The surface we're covering today is a shallow patch made of two helices and the loops beside them. Part of it is greasy, with leucine, cysteine and phenylalanine side chains, and part is polar, with acids, a histidine and glutamines. It belongs to 2-amino-4-hydroxy-6-hydroxymethyldihydropteridine pyrophosphokinase from Dysgonomonas, an enzyme of folate biosynthesis. The binder is a small helical protein of 79 residues. Everything here is computed, not measured: we judge binding from modelled structures of the complex and how favorable their interfaces look.

Here is the target: MKTYLVSLGSNENRTENMVRCRQLLELCFQSIDYSDMLETEPVGEGFKGLFYNQLAVVYSDFELKDIKHSLKEIEKQLGRTPMDKSKGIVIIDLDVLAVDEKIVKSVDFTRPYISCLLSTLRVSQHLSFYEEYVNACVGVKKNIYL

And here is the binder we start from: GEEELDREIRRAIRAAMARMLARAGPEERERVFSLFVIAALRLAQGSRSRAFREAILALFERPDGTPEEIEEIFRRFPQ

Computed backbone of the complex, before any changes:
């Protein structure tokens, strides 16, 4: 069984799209732990609004490529199109950040909201490199997000 | 209640997906995942077609159900 750290993000119909996304994830995968959901400012230019961001830990025997394909299909079925980017819209964005304890999206991991979301994860497994990020984020969370 | 029914549907989807993936060749795996995401979405939306819901869940209970049969149900009940 492998552990997949997945990021969820939306800046359009955010509450509804995050709920629908979690429902599909739970229909497809038996075991998922979630972080809190955080309102964040967009990273980069051209986005039309504030995001909701959340992390999910998906526990699965499926390989990374199968997980990625399932996430891509969820994005498609929730209405993501190639034209969304030119409009500054993110209906839903799903991405794998880590597999077990290996980070596969290092740039995303340096963003402040990822560290803060990690600190709110309730997981049954030891995630030692996430603990280092959680410890660093504790001071920031007290000053910025609560 | 409602939550118990949702759990039963989730178990049926996952069990059928596991069986079909176990028989799938490497090139079929992506199609199987896509078919199950689509079926999951339609079941979650509370499809107006009771016949669709009954057909897809009956298929998922069969040990020998196939991805082609899922596609046939989608054709028979286009939404």
């Amino acid at each position: 069984m492998k552990t997949y750290l997945v990021s969820l993000g939306s800046n359009e119909n955010r509450t509804e799209n995050m709920v629908r996304c979690r429902q599909l994830l739970e229909l497809c995968f038996q075991s998922i732990d979630y972080s809190d959901m955080l309102e964040t400012e967009p990273v980069g230019e051209g986005f039309k609004g504030l995001f909701y961001n959340q992390l999910a830990v998906v526990y699965s025997d499926f390989e990374l490529k199968d997980i990625k394909h399932s996430l891509k299909e969820i994005e498609k079925q929730l209405g993501r199109t190639p034209m969304d980017k030119s409009k500054g819209i993110v209906i839903i964005d799903l991405d794998v950040l880590a597999v077990d304890e290996k980070i596969v999206k290092s740039v995303d991991f340096t963003r402040p909201y990822i560290s803060c979301l990690l600190s709110t994860l309730r997981v049954s497994q030891h995630l030692s490199f996430y603990e280092e990020y959680v410890n660093a984020c504790v001071g920031v969370k007290k000053n910025i997000y609560l | 209640g409602e939550e118990e029914l949702d759990r039963e549907i989730r178990r049926a989807i996952r069990a059928a997906m596991a069986r079909m993936l176990a028989r799938a060749g490497p090139e079929e795996r992506e199609r199987v995942f896509s078919l199950f995401v689509i079926a999951a979405l339609r079941l979650a939306q509370g499809s107006r077609s009771r016949a669709f819901r009954e057909a897809i869940l009956a298929l998922f209970e069969r040990p020998d159900g196939t991805p082609e049969e899922i596609e046939e149900i989608f054709r028979r009940f286009p939404q």

Two binder helices do the work. On helix 1, Arg10, Ile13, Arg14, Met17 and Leu21 run along the target's Glu26 to Gln30 stretch and reach Phe62. On helix 2, Arg29 forms a salt bridge with the target's Asp66, Glu30 and Ser34 meet His69, and Phe33, Val37, Ile38, Ala40 and Leu41 fill in around them. We make mutations in turn, each time on the best design so far, which I'll call the incumbent.

Our first trial is Glu30Tyr, near the start of helix 2. The verdict on Glu30Tyr is strongly reduced binding, by prediction. In the incumbent, Glu30 packs against the target's His69 and its backbone hydrogen-bonds to that residue. With Tyr30, the model finds no placement it can trust. Tyrosine is bulkier and has no negative charge, and either change may be unwelcome here. The incumbent stays.

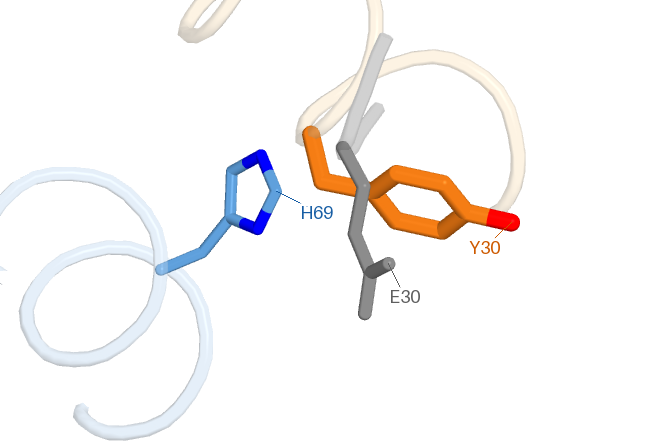
Glu30Tyr beside the target's His69, with the old side chain in gray, the new one in orange and the target in blue. These views use one predicted model apiece and draw its polar contacts as dashes; only those that persist from model to model count as bonds in the text.

Next, consider Leu21Phe, at the far end of helix 1, which is predicted to worsen binding, plainly but not drastically. Leu21 packs on the target's Phe62. Phe21 keeps that contact and adds Asp66, while the binder's Phe33 picks up Ser70. So the contacts grow while the ranking drops, and they don't tell us why. Leucine stays.

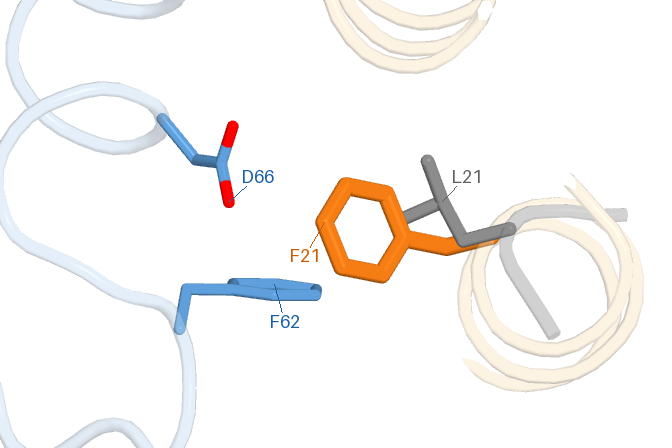
Leu21Phe near the target's Phe62 and Asp66.

Now three mutations on helix 2 at once: Glu30Ala + Ile38Gln + Leu41Ile. The triple mutant should bind the target far less avidly than the incumbent, according to the model. Before, Glu30 meets His69, Ile38 packs on Gln77, and Leu41 packs on Leu24 and Gln77, all on the target. Afterwards none of these has a dependable placement. Ile38Gln swaps a greasy side chain for a polar one, which may contribute, but the trial can't divide the blame. None of the three is kept.

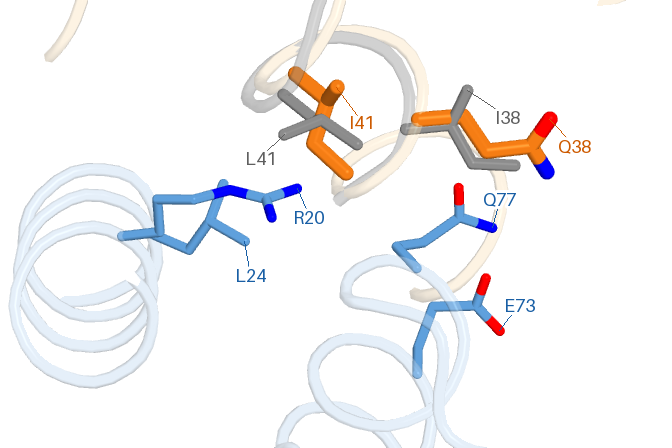
Leu41Ile and Ile38Gln, with the target's Arg20, Leu24, Glu73 and Gln77.

The following trial is Arg29Gln, one residue before Glu30. The verdict on Arg29Gln is, again by prediction, strongly reduced binding. Arg29 holds a salt bridge with the target's Asp66. Glutamine is polar but uncharged, so it can't replace that bridge, and this probably matters, since the model loses its confident placement altogether. Arginine remains.

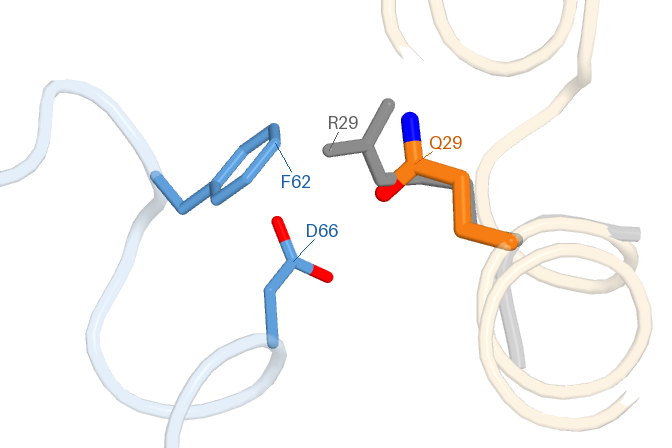
Arg29Gln laid onto the earlier design's pose, near the target's Phe62 and Asp66.

Consider Ser34Leu, in the middle of helix 2, which is predicted to worsen binding by a wide margin. Ser34 is a small residue with a busy job: it hydrogen-bonds to the target's His69 and Glu73 and packs on Glu73. Leucine is larger and can't form side-chain hydrogen bonds, and with it the modelled interface is no longer reliable. Serine stays in the incumbent.

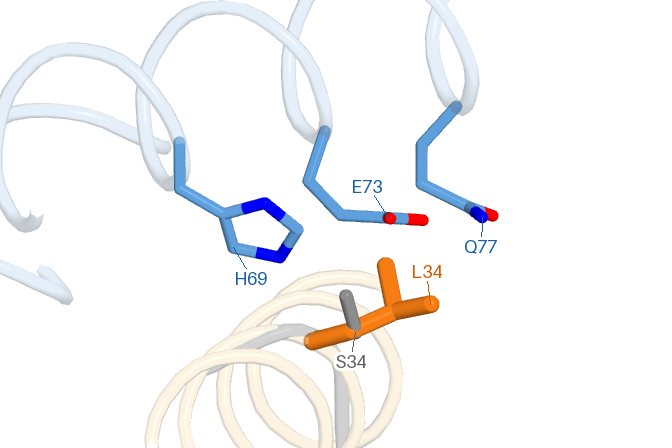
Ser34Leu laid onto the earlier design's pose, with the target's His69, Glu73 and Gln77.

Back to helix 1, for Ile13Tyr. The Ile13Tyr mutant should bind the target far more avidly than the incumbent, the model says. Ile13 packs on the target's Leu27; Tyr13 keeps that and reaches Cys28 too. Elsewhere Val37 gains Ser70, while Arg10 lets go of Glu26 and Arg14 lets go of Cys28 and Phe29. The likely benefit is a larger, aromatic side chain covering more of this greasy patch. Tyr13 is carried forward, and this is our new incumbent.

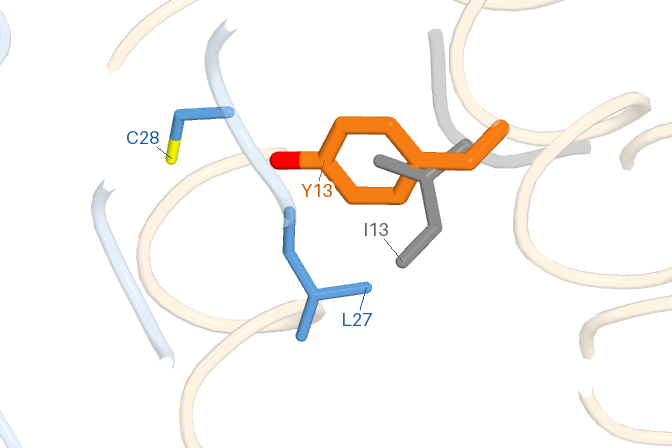
Ile13Tyr against the target's Leu27 and Cys28.

On that background we try Ala40Met, on helix 2. The verdict on Ala40Met is strongly reduced binding, as predicted from the model. Ala40 packs on the target's Leu27, and with methionine there the model can't settle the complex. Both residues are nonpolar, so the suspect is size: there may be little room between helix 2 and the target here. Alanine is retained.

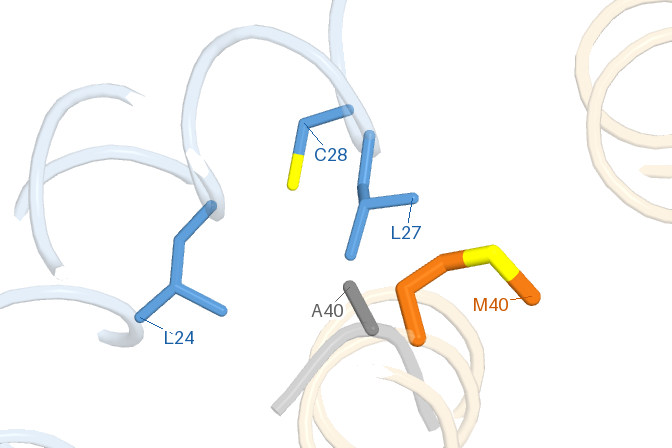
Ala40Met near the target's Leu24, Leu27 and Cys28.

Consider Leu21Arg, a second look at the end of helix 1, which is predicted to worsen binding severely. Leu21 still packs on the target's Phe62 in the incumbent. Arginine brings length and a positive charge to a spot facing an aromatic ring, and a trustworthy placement disappears. Losing a greasy partner for Phe62 is a reasonable guess at the cause. Leucine holds its place.

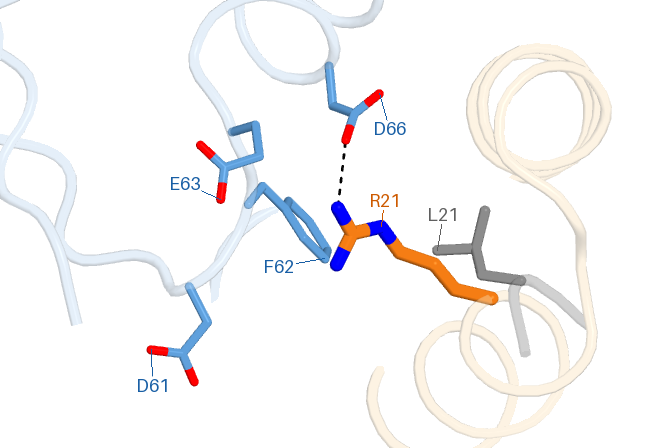
Leu21Arg, with the target's Asp61, Phe62, Glu63 and Asp66.

Here is a triple on helix 1: Tyr13Phe + Arg14Thr + Leu21Gln. This mutant should bind the target far less avidly than the incumbent, on the model's evidence. The incumbent has Tyr13 on Leu27 and Cys28, Arg14 on Gln30, and Leu21 on Phe62. In the new model the binder sits somewhere else on the target: Phe13 packs on Ser115, Leu118 and Ser119, Thr14 on Ser115, and Gln21 only grazes Phe109. With the whole pose moved, we can't say which mutation is responsible. All three are dropped.

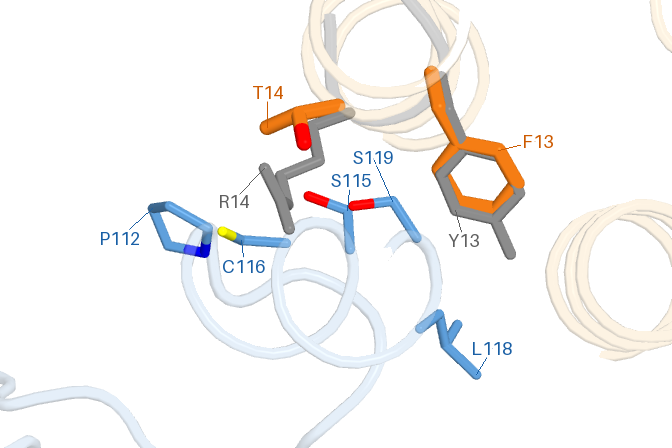
Tyr13Phe and Arg14Thr, with the old binder laid onto the new pose, near the target's Pro112, Ser115, Cys116, Leu118 and Ser119.

Helix 2 takes the next three: Ser34Lys + Ile38Leu + Ala40Val. The verdict on this combination is strongly reduced binding, again a prediction. The incumbent's Ser34 hydrogen-bonds to the target's His69 and Glu73, Ile38 packs on Gln77, and Ala40 on Leu27. None of the replacements can be placed with confidence. Lysine and valine are both larger than what they replace, which may be too much in a close-fitting region, though we can't apportion the loss. The incumbent is unchanged.

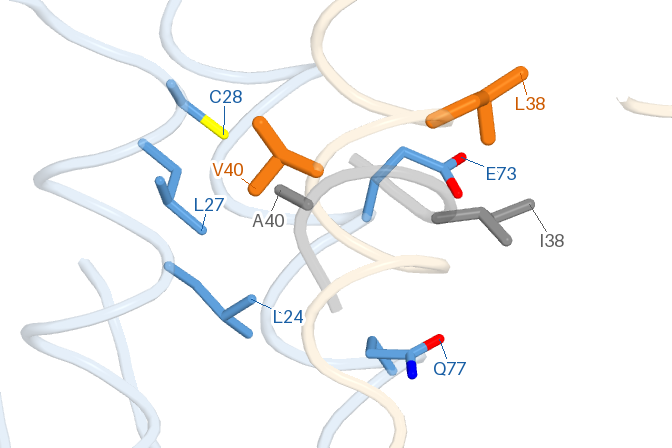
Ala40Val and Ile38Leu, with the target's Leu24, Leu27, Cys28, Glu73 and Gln77.

Consider Ser34Arg, on its own, which is predicted to worsen binding heavily. Arginine could in principle pair with the target's Glu73, but the model offers no dependable arrangement in which it does. Whatever its charge might offer, its bulk is the probable problem where serine was making compact hydrogen bonds to His69 and Glu73. Serine stays put.

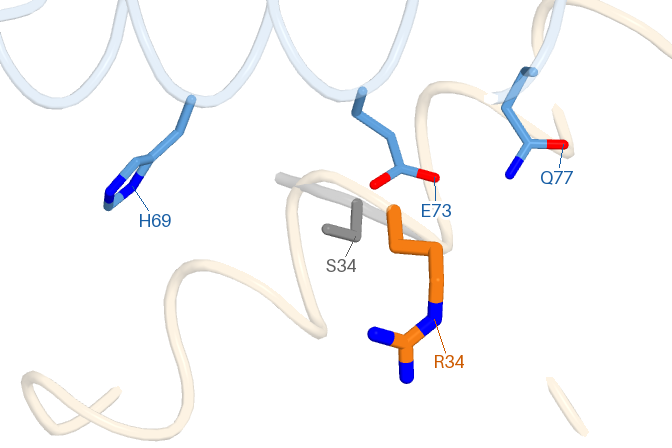
Ser34Arg beside the target's His69, Glu73 and Gln77.

One residue back, we come to Phe33Leu. The Phe33Leu mutant should bind the target more avidly than the incumbent, by a plain margin in the predictions. Phe33 packs on the target's Phe62, Asp66 and His69; Leu33 keeps Asp66 and His69 but gives up Phe62. A contact is lost and the ranking still rises, so the contacts don't account for the gain. Leu33 joins Tyr13 in the new incumbent.

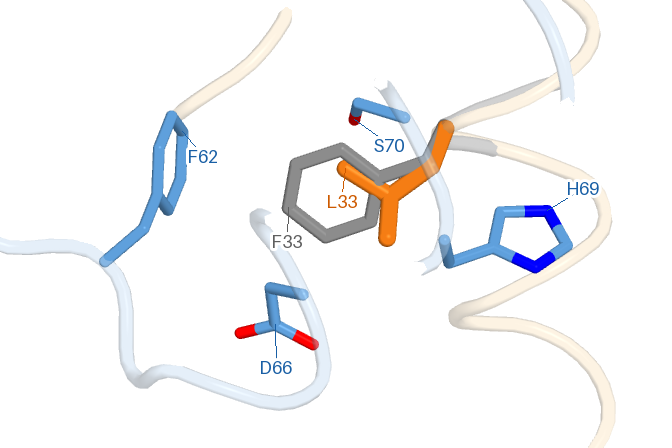
Phe33Leu, with the target's Phe62, Asp66, His69 and Ser70.

Three more together, across both helices: Leu21Met + Glu30Ala + Leu43Ala. The verdict on this triple is strongly reduced binding, as computed. Yet Met21 still packs on the target's Phe62, and Ala30 still packs on His69 and keeps the backbone hydrogen bond. Arg14 even gains a hydrogen bond to the backbone of Glu26, and Met17 gains Cys28. Only Leu43's faint touch on Leu27 vanishes. That seems too little to explain so large a drop, and the mutations aren't separated. We carry none of them on.

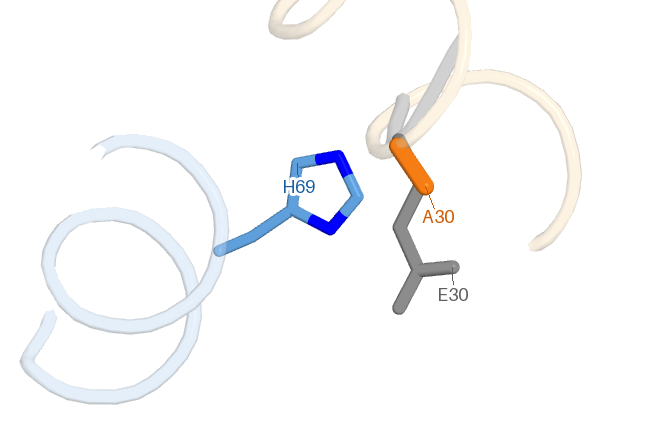
Glu30Ala beside the target's His69.

Consider Leu41His, late in helix 2, which is predicted to leave binding about where it was. Leu41 packs on the target's Leu24. His41 also packs there, adds Gln77, and hydrogen-bonds to both the side chain and the backbone of Gln77. Perhaps the new polar contacts simply offset the loss of a greasy side chain. With no clear advantage, it isn't adopted, and Leu41 remains.

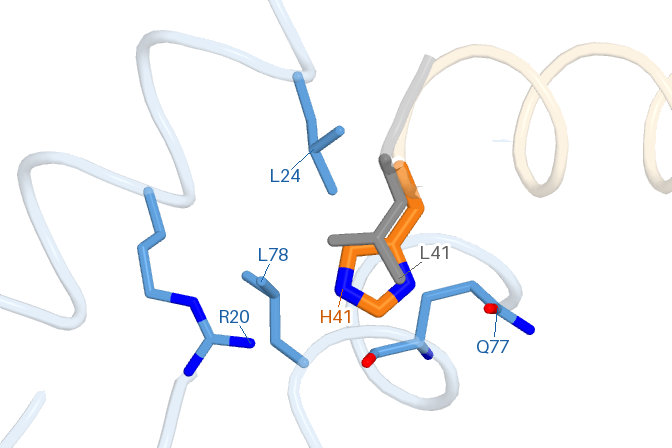
Leu41His near the target's Arg20, Leu24, Gln77 and Leu78.

Now Ser49Asp, in a loop of the binder. The Ser49Asp mutant should bind the target about as well as the incumbent, the model suggests. Neither serine nor aspartate holds any lasting contact with the target, so a flat result is easy to accept. Arg14 does gain a hydrogen bond to the backbone of the target's Glu26, without visible profit. Ser49 stays.

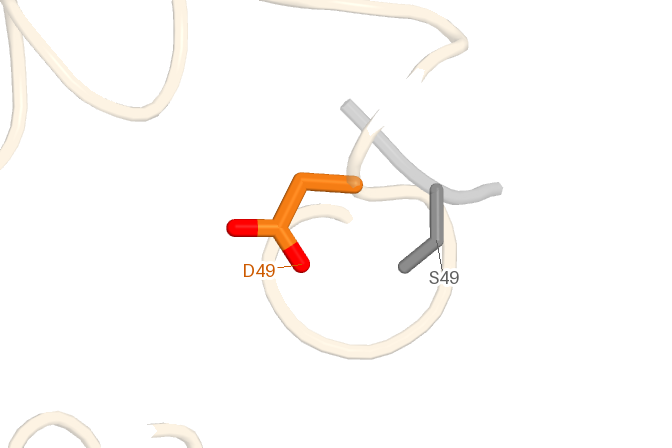
Ser49Asp in the binder's loop, with no target residue close enough to draw.

Next, Arg14His + Leu41His + Ala44Val, on both helices. The verdict on the trio is improved binding, by a plain predicted margin. Arg14 was packing only on the target's Gln30; His14 packs on Cys28, Phe29 and Gln30, and its side chain hydrogen-bonds to the backbone of Leu27. His41 packs on Leu24 and Gln77 and hydrogen-bonds to Gln77. Ala44 merely brushed Gln23, Leu24 and Leu27, where Val44 packs firmly, and Leu43 now packs on Leu27 as well. Leu41His alone was roughly neutral, so the others, or the combination, probably matter, but we can't split them. All three go into the new incumbent.

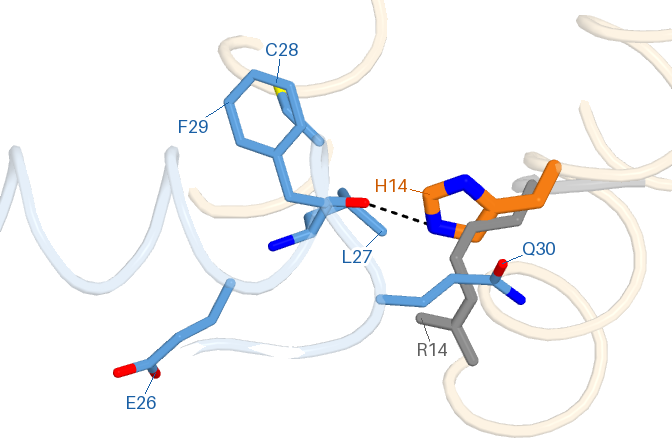
Arg14His, with the target's Glu26, Leu27, Cys28, Phe29 and Gln30.

From there, consider Ser34Phe + Ile38Phe + Val44Ala, which is predicted to worsen binding dramatically. Ser34's hydrogen bonds to the target's His69 and Glu73, Ile38's packing on Gln77 and Val44's on Gln23, Leu24 and Leu27 all lose their confident placement. Two bulky rings arrive where smaller side chains sat, which may be the trouble, though Val44Ala also trims a greasy contact. The incumbent keeps Ser34, Ile38 and Val44.

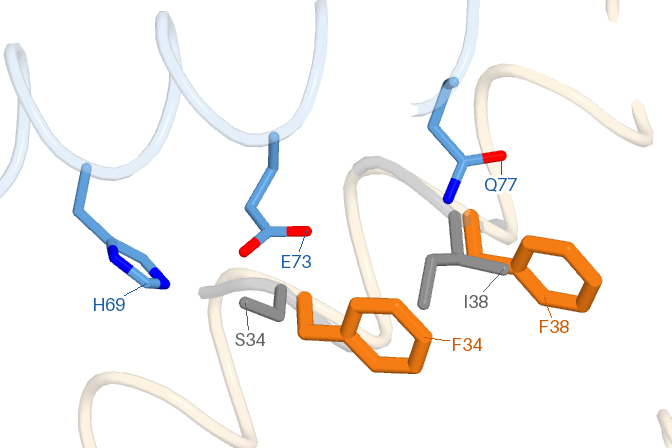
Ser34Phe and Ile38Phe, with the target's His69, Glu73 and Gln77.

Position 30 comes round again, with Glu30Asp. The Glu30Asp mutant should bind the target about as well as the incumbent, in the model's view. Asp30 still packs on the target's His69 and keeps the backbone hydrogen bond, though its negative charge now lies close to that of Asp66. Keeping the charge and a modest size probably explains why little changes. Glu30 stays.

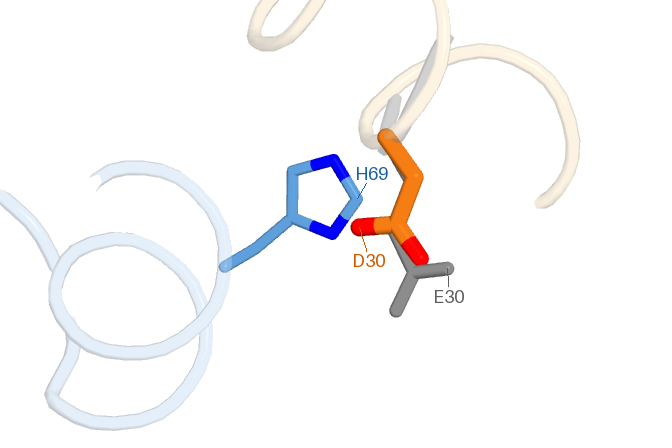
Glu30Asp beside the target's His69.

Finally, Arg10Met + Leu33Ser + Leu43Met. The verdict on this set is reduced binding, a plain predicted loss. Met10 and Met43 still pack on the target's Leu27, as their predecessors did. Ser33 keeps His69 but loses Phe62 and Asp66. His14 also shifts, giving up its hydrogen bond to the Leu27 backbone and its packing on Cys28 and Phe29 for Phe62, while Leu21 gains Asp66. Small, polar serine covering less surface is a plausible part of the story, but the three came together. None is kept.

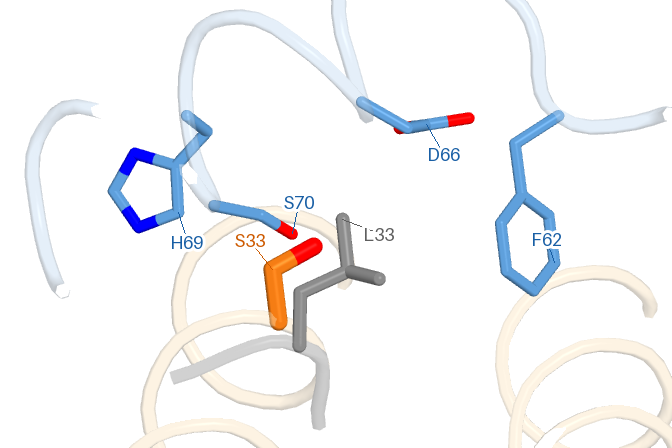
Leu33Ser, with the target's Phe62, Asp66, His69 and Ser70.

So the best design overall is the start plus Ile13Tyr, Arg14His, Phe33Leu, Leu41His and Ala44Val, and it is predicted to bind far better than the start: GEEELDREIRRAYHAAMARMLARAGPEERERVLSLFVIAAHRLVQGSRSRAFREAILALFERPDGTPEEIEEIFRRFPQ

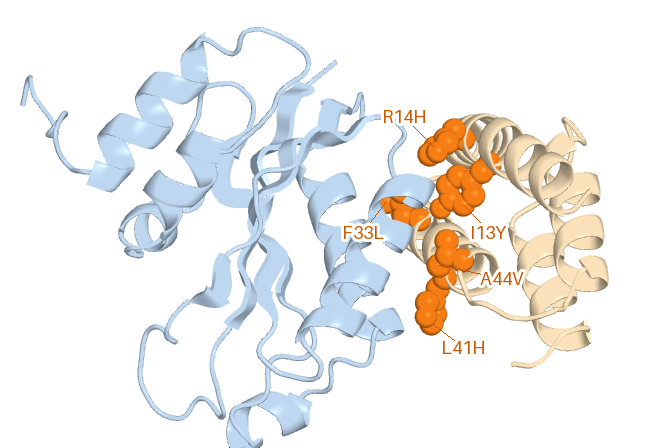
The whole final complex, target in pale blue and binder in pale orange, with the side chains that differ from the start as orange spheres.

What does this target want from a binder? On helix 1, the predictions favor a large aromatic at position 13, over Leu27 and Cys28; whether tyrosine's hydroxyl matters is unresolved, because phenylalanine was tried only in company. At position 21, facing Phe62, they favor leucine: phenylalanine and arginine both lose alone, and glutamine and methionine appear only in losing groups.

On helix 2, they favor a positive charge at position 29 for Asp66, and an acid at position 30 beside His69, where aspartate serves about as well as glutamate and tyrosine does not. Position 33 suits leucine better than phenylalanine; serine there came with other changes. Position 34 is the most consistent lesson: keep it small and able to hydrogen-bond to His69 and Glu73, since every larger side chain tried, greasy or charged, goes with a large predicted loss. Position 40 likewise seems to want alanine, with methionine failing alone and valine failing in a group.

Other preferences are softer. Position 41 accepts leucine or histidine. Histidine at 14 and valine at 44 look helpful, but they arrived together. Isoleucine at 38 was replaced only within losing groups, so its own weight is unknown. The predictions advise against bulk at 34 and 40, against losing the charge at 29, and against assuming that more contacts mean a better binder.